# Reshaping a minibinder against an M1 aminopeptidase domain

A tryptophan, the largest of the amino acids, sat in a helical stretch of the target, with tyrosines, a histidine and arginines elsewhere on the same site. The target was a peptidase M1 membrane alanine aminopeptidase domain-containing protein from Bacteroidota, and the sequence used may be just one domain of it.

Target sequence: MKNVTSSQTYQKGSWVLHMLRGVLGTEIFWKGIRAYYKKYKDLNATTSDFRKIMEYVSNKDLSLFFDQWLYKPGILKLKGDWHYDKNQLIINLNQVQSDGSLFEMPIEVGIVYENNIHSTELIEVRKKTNLFIIDVDKEPKNVILDPNYWVLMTKDFNKKN

The binder had 63 residues and three helices. Its starting sequence: MSKEYSKEQMFFMIAVLKEKLKDEEKEKTGKPNPEEALKRLDEIMGDKEKMEKYFEEALKKIE

Modelled complex:
């Protein structure tokens, strides 16, 4: 009963806003939120009105982002692996949504040495099959996909053996 | 909040508060704590006046 009014009831919409923040960056995101509220606080506004404000402050075309996250059923599903070869981190990622859909989304990769994320790299997932090569000085202990939880997705991502 | 909020207005407020609370929890410890942020969000959503106050405070530095 209380779950109808809980944050869980609004989770998908909250994820879309969170992912938009990840795509735009925190500074531009809040600039857009403030601009939208200032313009529409006393009006009935639509999703299209919100998108246009966010496009204005970011100078980006966000039609694909909104189409794929708001109007497309399902979520991103990634399956893949990583391995190290001759100072290169090699990452293979496949989109495995059962309906054959494709998402385009920047995704962070955390490179772990010892027990801490040493660095993050941004990869642009756009295709059914994706290959990324990142120069590294030594073999990572682990590689973590989306370590800061920016993207609504399922993932099956392990070291290649 | 003396008035009814549309579904779209509630969605926007909740999404904004969620982002703000995540930032606050990260500032407290230097580390992300999304579980605590969501717990606080649920508590705030149970009190309309408190939710309104937090939303206004989240946007206070716009001006």
């Amino acid at each position: 009963m209380k779950n109808v009014t809980s944050s869980q009831t609004y989770q998908k919409g909250s994820w879309v806003l969170h992912m938009l923040r990840g795509v735009l960056g925190t500074e531009i995101f809040w600039k857009g939120i403030r601009a939208y509220y200032k313009k529409y606080k006393d009006l009935n506004a639509t999703t299209s009105d919100f998108r246009k404000i966010m496009e204005y402050v970011s100078n980006k075309d966000l039609s694909l982002f909104f189409d794929q996250w708001l109007y497309k059923p399902g979520i991103l599903k990634l399956k893949g692996d990583w391995h190290y070869d001759k100072n290169q981190l090699i990452i293979n990622l496949n989109q495995v949504q059962s309906d054959g859909s494709l998402f385009e989304m920047p995704i962070e990769v955390g490179i772990v040495y010892e027990n801490n994320i040493h660095s993050t790299e941004l990869i642009e997932v756009r295709k059914k099959t994706n290959l990324f090569i990142i120069d590294v000085d030594k073999e990572p202990k682990n590689v973590i996909l989306d370590p800061n939880y920016w993207v609504l997705m399922t993932k099956d991502f392990n070291k290649k053996n | 909040m003396s008035k009814e909020y549309s579904k779209e207005q509630m969605f926007f407020m909740i999404a904004v508060l969620k982002e703000k609370l995540k930032d606050e929890e990260k500032e407290k410890t230097g580390k992300p704590n999304p579980e605590e942020a969501l717990k606080r969000l649920d508590e705030i959503m149970g009190d309309k006046e408190k939710m309104e106050k937090y939303f206004e405070e989240a946007l206070k530095k716009i001006e």

Every structure and outcome here was computed, and none was measured. Each design made one or two swaps in the running best and was compared with it. The starting binder served as the first running best, although it had no reliable predicted placement on the target.

## Design 1

The binder's E to F at position 19, in helix 1, and M to L at position 45, in helix 2, gave a predicted loss. The first swap traded an acid for an aromatic ring, and the second traded a flexible side chain for a branched one. Neither parent nor variant docked convincingly, so contacts could not explain the difference. The start remained the running best.

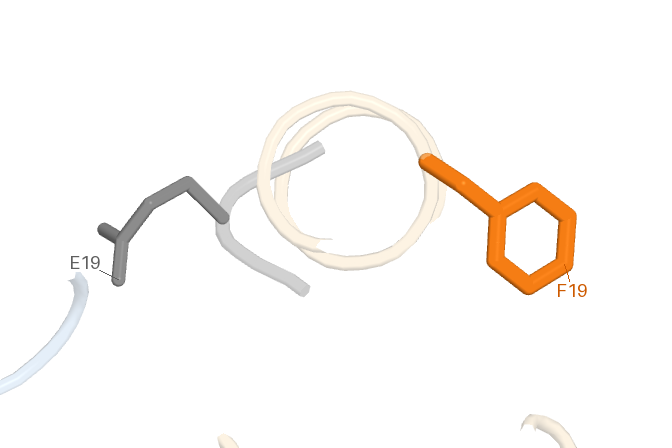
The swap of E to F at position 19, with the old binder overlaid on the new pose, in the close-up colours of gray for old side chains, orange for new and blue for target residues, none of which is near enough to be drawn here. Each close-up shows one of several predicted models, with close polar atoms joined by dashes; only those that persist from model to model count as bonds in the text.

## Design 2

A predicted loss followed from E to V at position 19 and K to T at position 22. Both swaps replaced charged residues in binder helix 1 with beta-branched ones, which tend to suit helices poorly. That may have contributed, but there was still no dependable pose to inspect. Both were discarded.

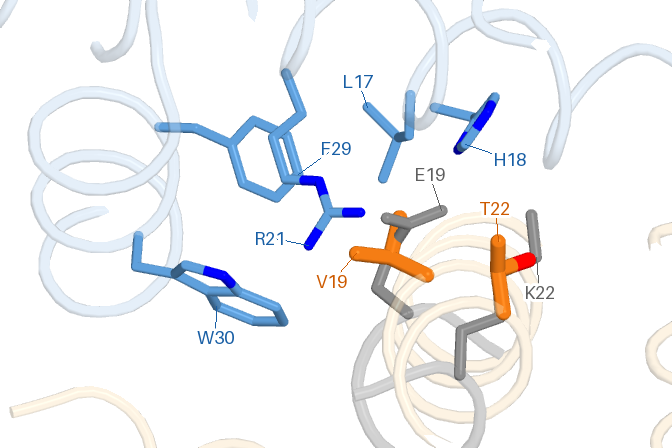
The swaps of E to V at position 19 and K to T at position 22, with target L17, H18, R21, F29 and W30.

## Design 3

Swapping F to G at position 11, in binder helix 1, brought a predicted gain. The binder now had a credible pose, in which G11 just grazed target Y10. Glycine has no side chain to pack, so the likely benefit was room: removing the ring may have let helix 1 settle against the target. This design became the running best.

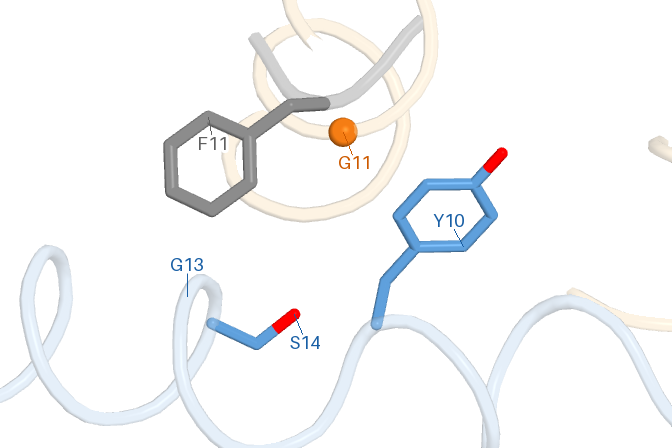
The swap of F to G at position 11, with target Y10, G13 and S14.

## Design 4

F to R at position 55 and I to T at position 62, both in binder helix 3, produced a large predicted loss. Binder F55 had rested on target Y37, and binder I62 on target W30. Polar replacements probably suited those aromatic surfaces less well, though the cost could not be split between them. The pose became unreliable, and neither swap was kept.

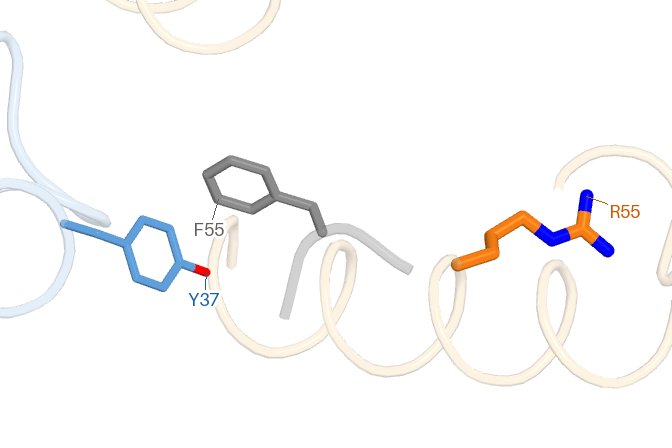
The swap of F to R at position 55, overlaid on the earlier pose, with target Y37.

## Design 5

With I to T at position 14 and F to Y at position 55, the result was a large predicted loss. In binder helix 1, I14 had leaned on target Y10, while binder F55 had met target Y37. Each swap introduced a hydroxyl at a packing contact, but with no trustworthy pose remaining, the cause was unclear. The running best stood.

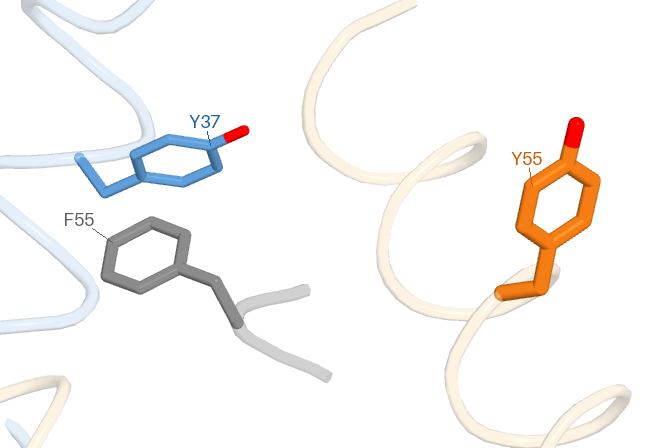
The swap of F to Y at position 55, overlaid on the earlier pose, with target Y37.

## Design 6

Pairing G to A at position 11 with M to L at position 45 led to a large predicted loss. Binder G11 had skimmed target Y10. Binder M45 had packed against target S6 and S7 and made a backbone hydrogen bond to target N3. The placement turned uncertain. Since both F and A at position 11 went with uncertain poses, even a methyl group may have crowded that spot, although the second swap clouded this reading. Both were dropped.

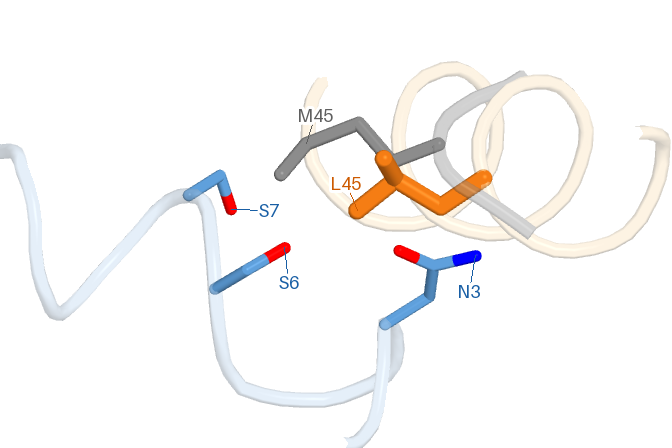
The swap of M to L at position 45, overlaid on the earlier pose, with target N3, S6 and S7.

## Design 7

The swaps K to L at position 7 and E to V at position 56 ended in a large predicted loss. K7, in binder helix 1, had only brushed target Y10. E56, in binder helix 3, had both packed against target Y37 and hydrogen-bonded to it. Valine's side chain cannot make that bond, which offered one possible reason why the pose dissolved. The running best was unchanged.

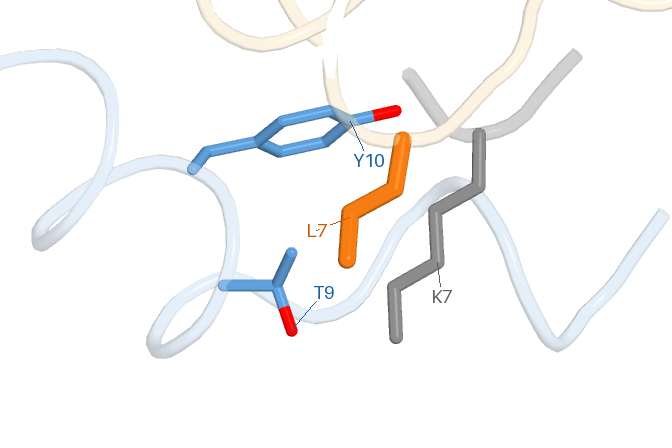
The swap of K to L at position 7, with target T9 and Y10.

## Design 8

K to A at position 7, together with M to L at position 45, came out as a large predicted loss. Alanine removed the charge and reach of a binder lysine that had hardly met target Y10, and leucine reshaped the side chain lying on target S6 and S7. No clear docking remained, and the old contacts did not reveal which swap mattered. Neither went forward.

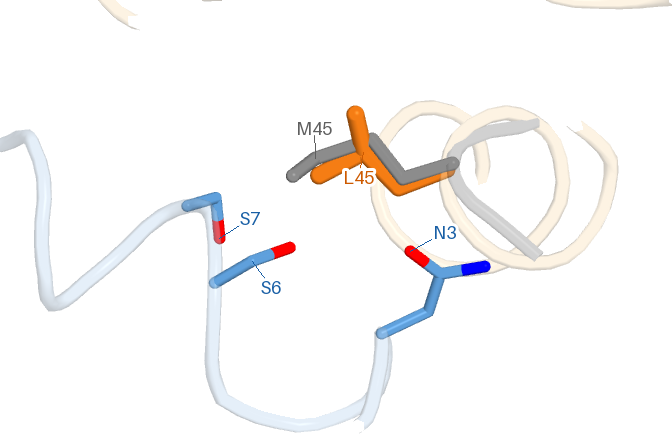
The swap of M to L at position 45, overlaid on the earlier pose, with target N3, S6 and S7.

## Design 9

In binder helix 1, F to L at position 12 and K to E at position 18 caused a large predicted loss. Binder F12 had nestled among target I33, Y36 and F50, a hydrophobic cluster that a smaller leucine might fill less well. The other swap reversed a charge at the fringe of target S14. Either could have unsettled the pose, which was no longer dependable, and both were set aside.

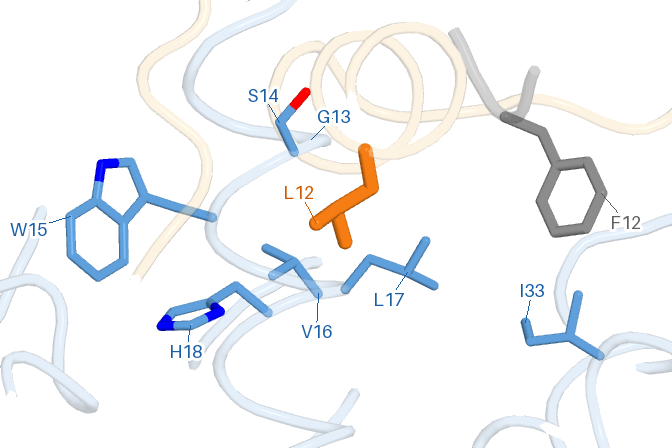
The swap of F to L at position 12, overlaid on the earlier pose, with target residues including S14, L17 and I33.

## Design 10

A large predicted loss came with E to M at position 19 and F to V at position 55. Binder E19 had formed a salt bridge with target R21, hydrogen-bonded to target H18, and packed against target H18, F29 and W30. Methionine offered similar length without the carboxylate, while valine removed the ring that had met target Y37. Both changes plausibly helped erase the well-defined pose. The running best stayed.

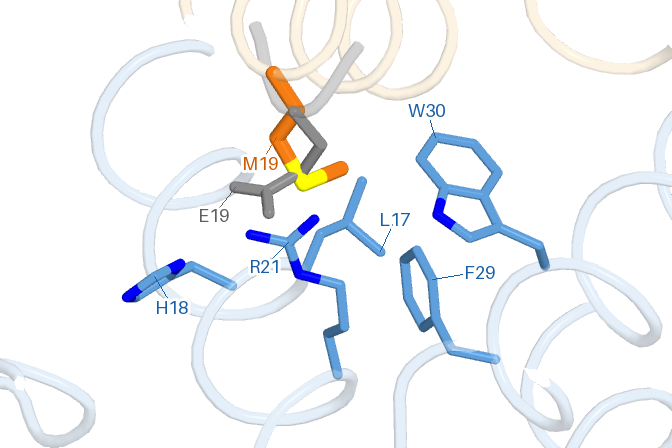
The swap of E to M at position 19, with target L17, H18, R21, F29 and W30.

## Design 11

Changing A to Q at position 15 and D to W at position 23, both in binder helix 1, meant a large predicted loss. Binder A15 had fitted against target S14 and L17, where glutamine may have been too long. Binder D23 had made a second salt bridge to target R21, which tryptophan could not replace. The variant found no convincing placement and was dropped.

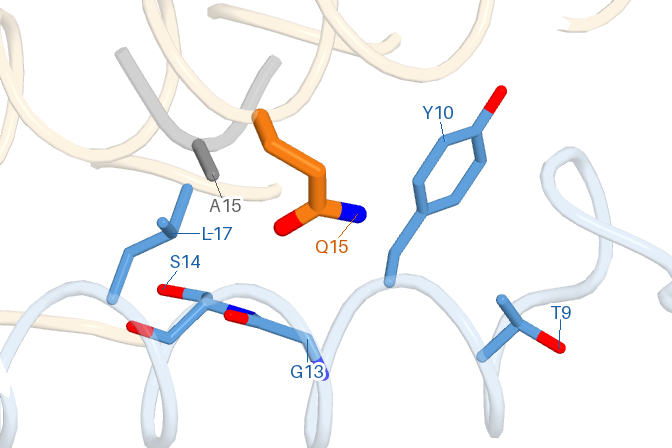
The swap of A to Q at position 15, with target T9, Y10, G13, S14 and L17.

## Design 12

For K to P at position 22 with M to L at position 45, the outcome was a large predicted loss. Binder K22 had made only glancing contact with target H18, but proline lacks a backbone amide hydrogen and could have distorted helix 1. Leucine again replaced the methionine beside target S6 and S7, so proline's share was unknown. The pose became doubtful, and both swaps were discarded.

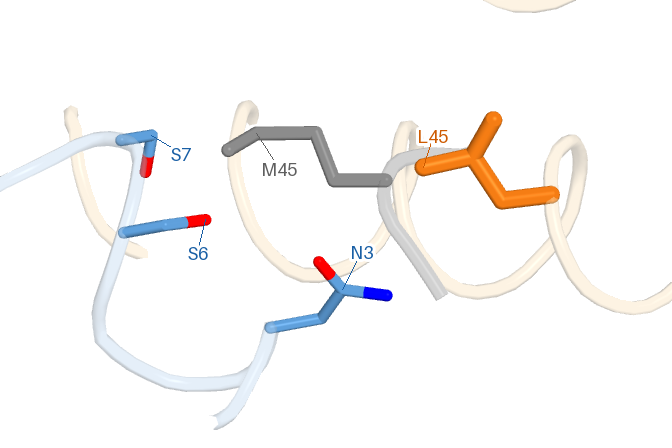
The swap of M to L at position 45, overlaid on the earlier pose, with target N3, S6 and S7.

## Design 13

K to F at position 18 and K to L at position 22 delivered a large predicted gain. The two binder lysines had scarcely reached target S14 and H18. Now binder F18 packed against target S14 and W15, and binder L22 against target H18. Hydrophobic side chains probably covered this ring-rich surface better, though neither swap was tested alone.

The pose also shifted. Binder F12 reached target Y37, binder P32 met target N148, and binder E19 gained a hydrogen bond to the backbone of target H18. Binder M10 left target Y10, and binder L41 and D42 lost their contacts with target S7. This became the running best.

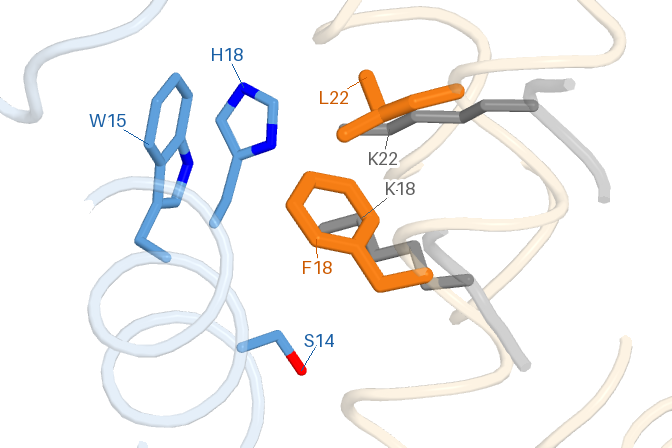
The swaps of K to F at position 18 and K to L at position 22, with target S14, W15 and H18.

## Design 14

Combining I to S at position 14 with M to L at position 45 yielded a predicted gain. Binder I14 had packed on target V4 and Y10, whereas the smaller serine kept only Y10. Binder M45 had by now moved onto target Y10, which leucine merely grazed.

Both positions thus made less contact, so any explanation had to be indirect, perhaps a small resettling. Binder M10 regained target Y10, binder F18 added target H18, and binder D42 moved its hydrogen bond from target Y10 to S7, while binder L41 lost target Y10. Leucine at 45 had appeared in several losing pairs, and threonine at 14 in one, so the accompanying swap or the new pose probably mattered. Both swaps joined the running best.

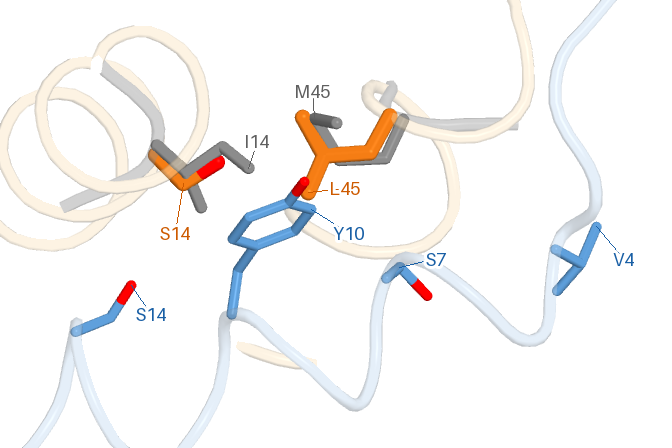
The swaps of I to S at position 14 and M to L at position 45, with target V4, S7, Y10 and S14.

## Design 15

In binder helix 3, L to E at position 59 and K to F at position 61 earned a predicted gain. Glutamate packed on target Y37, as leucine had. Binder K61 had held no lasting target contact, but F61 lay against target W30 and made a backbone hydrogen bond to target R34. Binder E63 lost its packing on target Y37. The new aromatic pairing was a plausible source of the gain, although it was never isolated. This design became the running best.

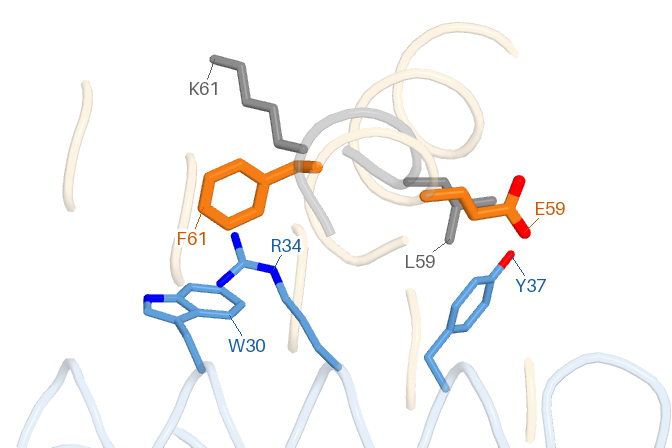
The swaps of L to E at position 59 and K to F at position 61, with target W30, R34 and Y37.

## Design 16

The single swap E to F at position 63, the binder's last residue, brought a large predicted loss. Glutamate had lightly touched target R34 and Y37, and phenylalanine packed on Y37. However, binder F61 lost its backbone hydrogen bond to target R34, and binder I62 moved from target W30 to R34. The new ring seems to have pulled the binder's end away from more useful contacts. The swap was not kept.

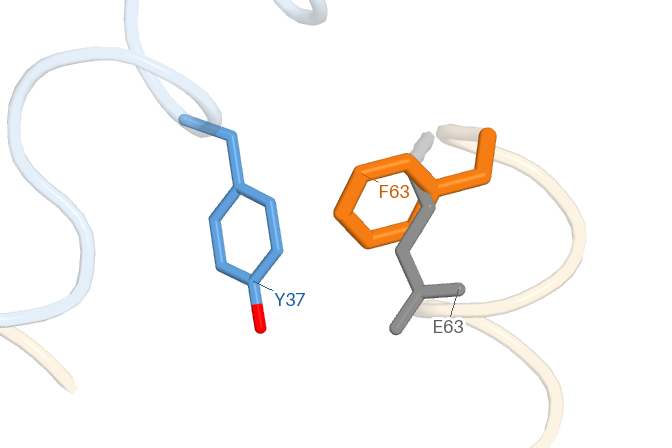
The swap of E to F at position 63, with target Y37.

## The final binder

Design 15 was the best overall, with a confidently modelled interface and a large predicted gain over the start. It carried G11, S14, F18, L22, L45, E59 and F61.

Final sequence: MSKEYSKEQMGFMSAVLFEKLLDEEKEKTGKPNPEEALKRLDEILGDKEKMEKYFEEAEKFIE

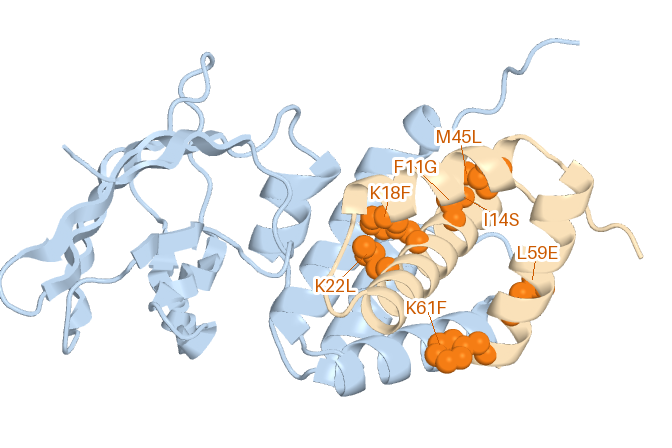
The whole final complex, with the target in pale blue, the binder in pale orange and the side chains that differ from the start as orange spheres.

## What this target wants

The predictions favored hydrophobic cover for the target's aromatic residues. Binder F12 packed on target I33, Y36 and Y37, while binder V16, F61 and I62 gathered on target W30. Binder F18 and L22 covered target H18, and binder P32 and P34 met target Y149.

They also favored acids at binder positions 19 and 23, both paired with target R21, and small residues along helix 1: glycine at 11, serine at 14 and alanine at 15. Helix 2 supported the interface through binder L38 on target Q11, and binder D42 and L45 on target S7.

The predictions argued against bulk at binder position 11 and against phenylalanine at 63, the two lessons backed by single swaps. Paired swaps suggested, less firmly, avoiding the removal of the acids facing target R21, the replacement of binder F12, F55, E56 or I62, and proline within helix 1. An added contact was favored only when the design as a whole gained, as the last ring on target Y37 showed.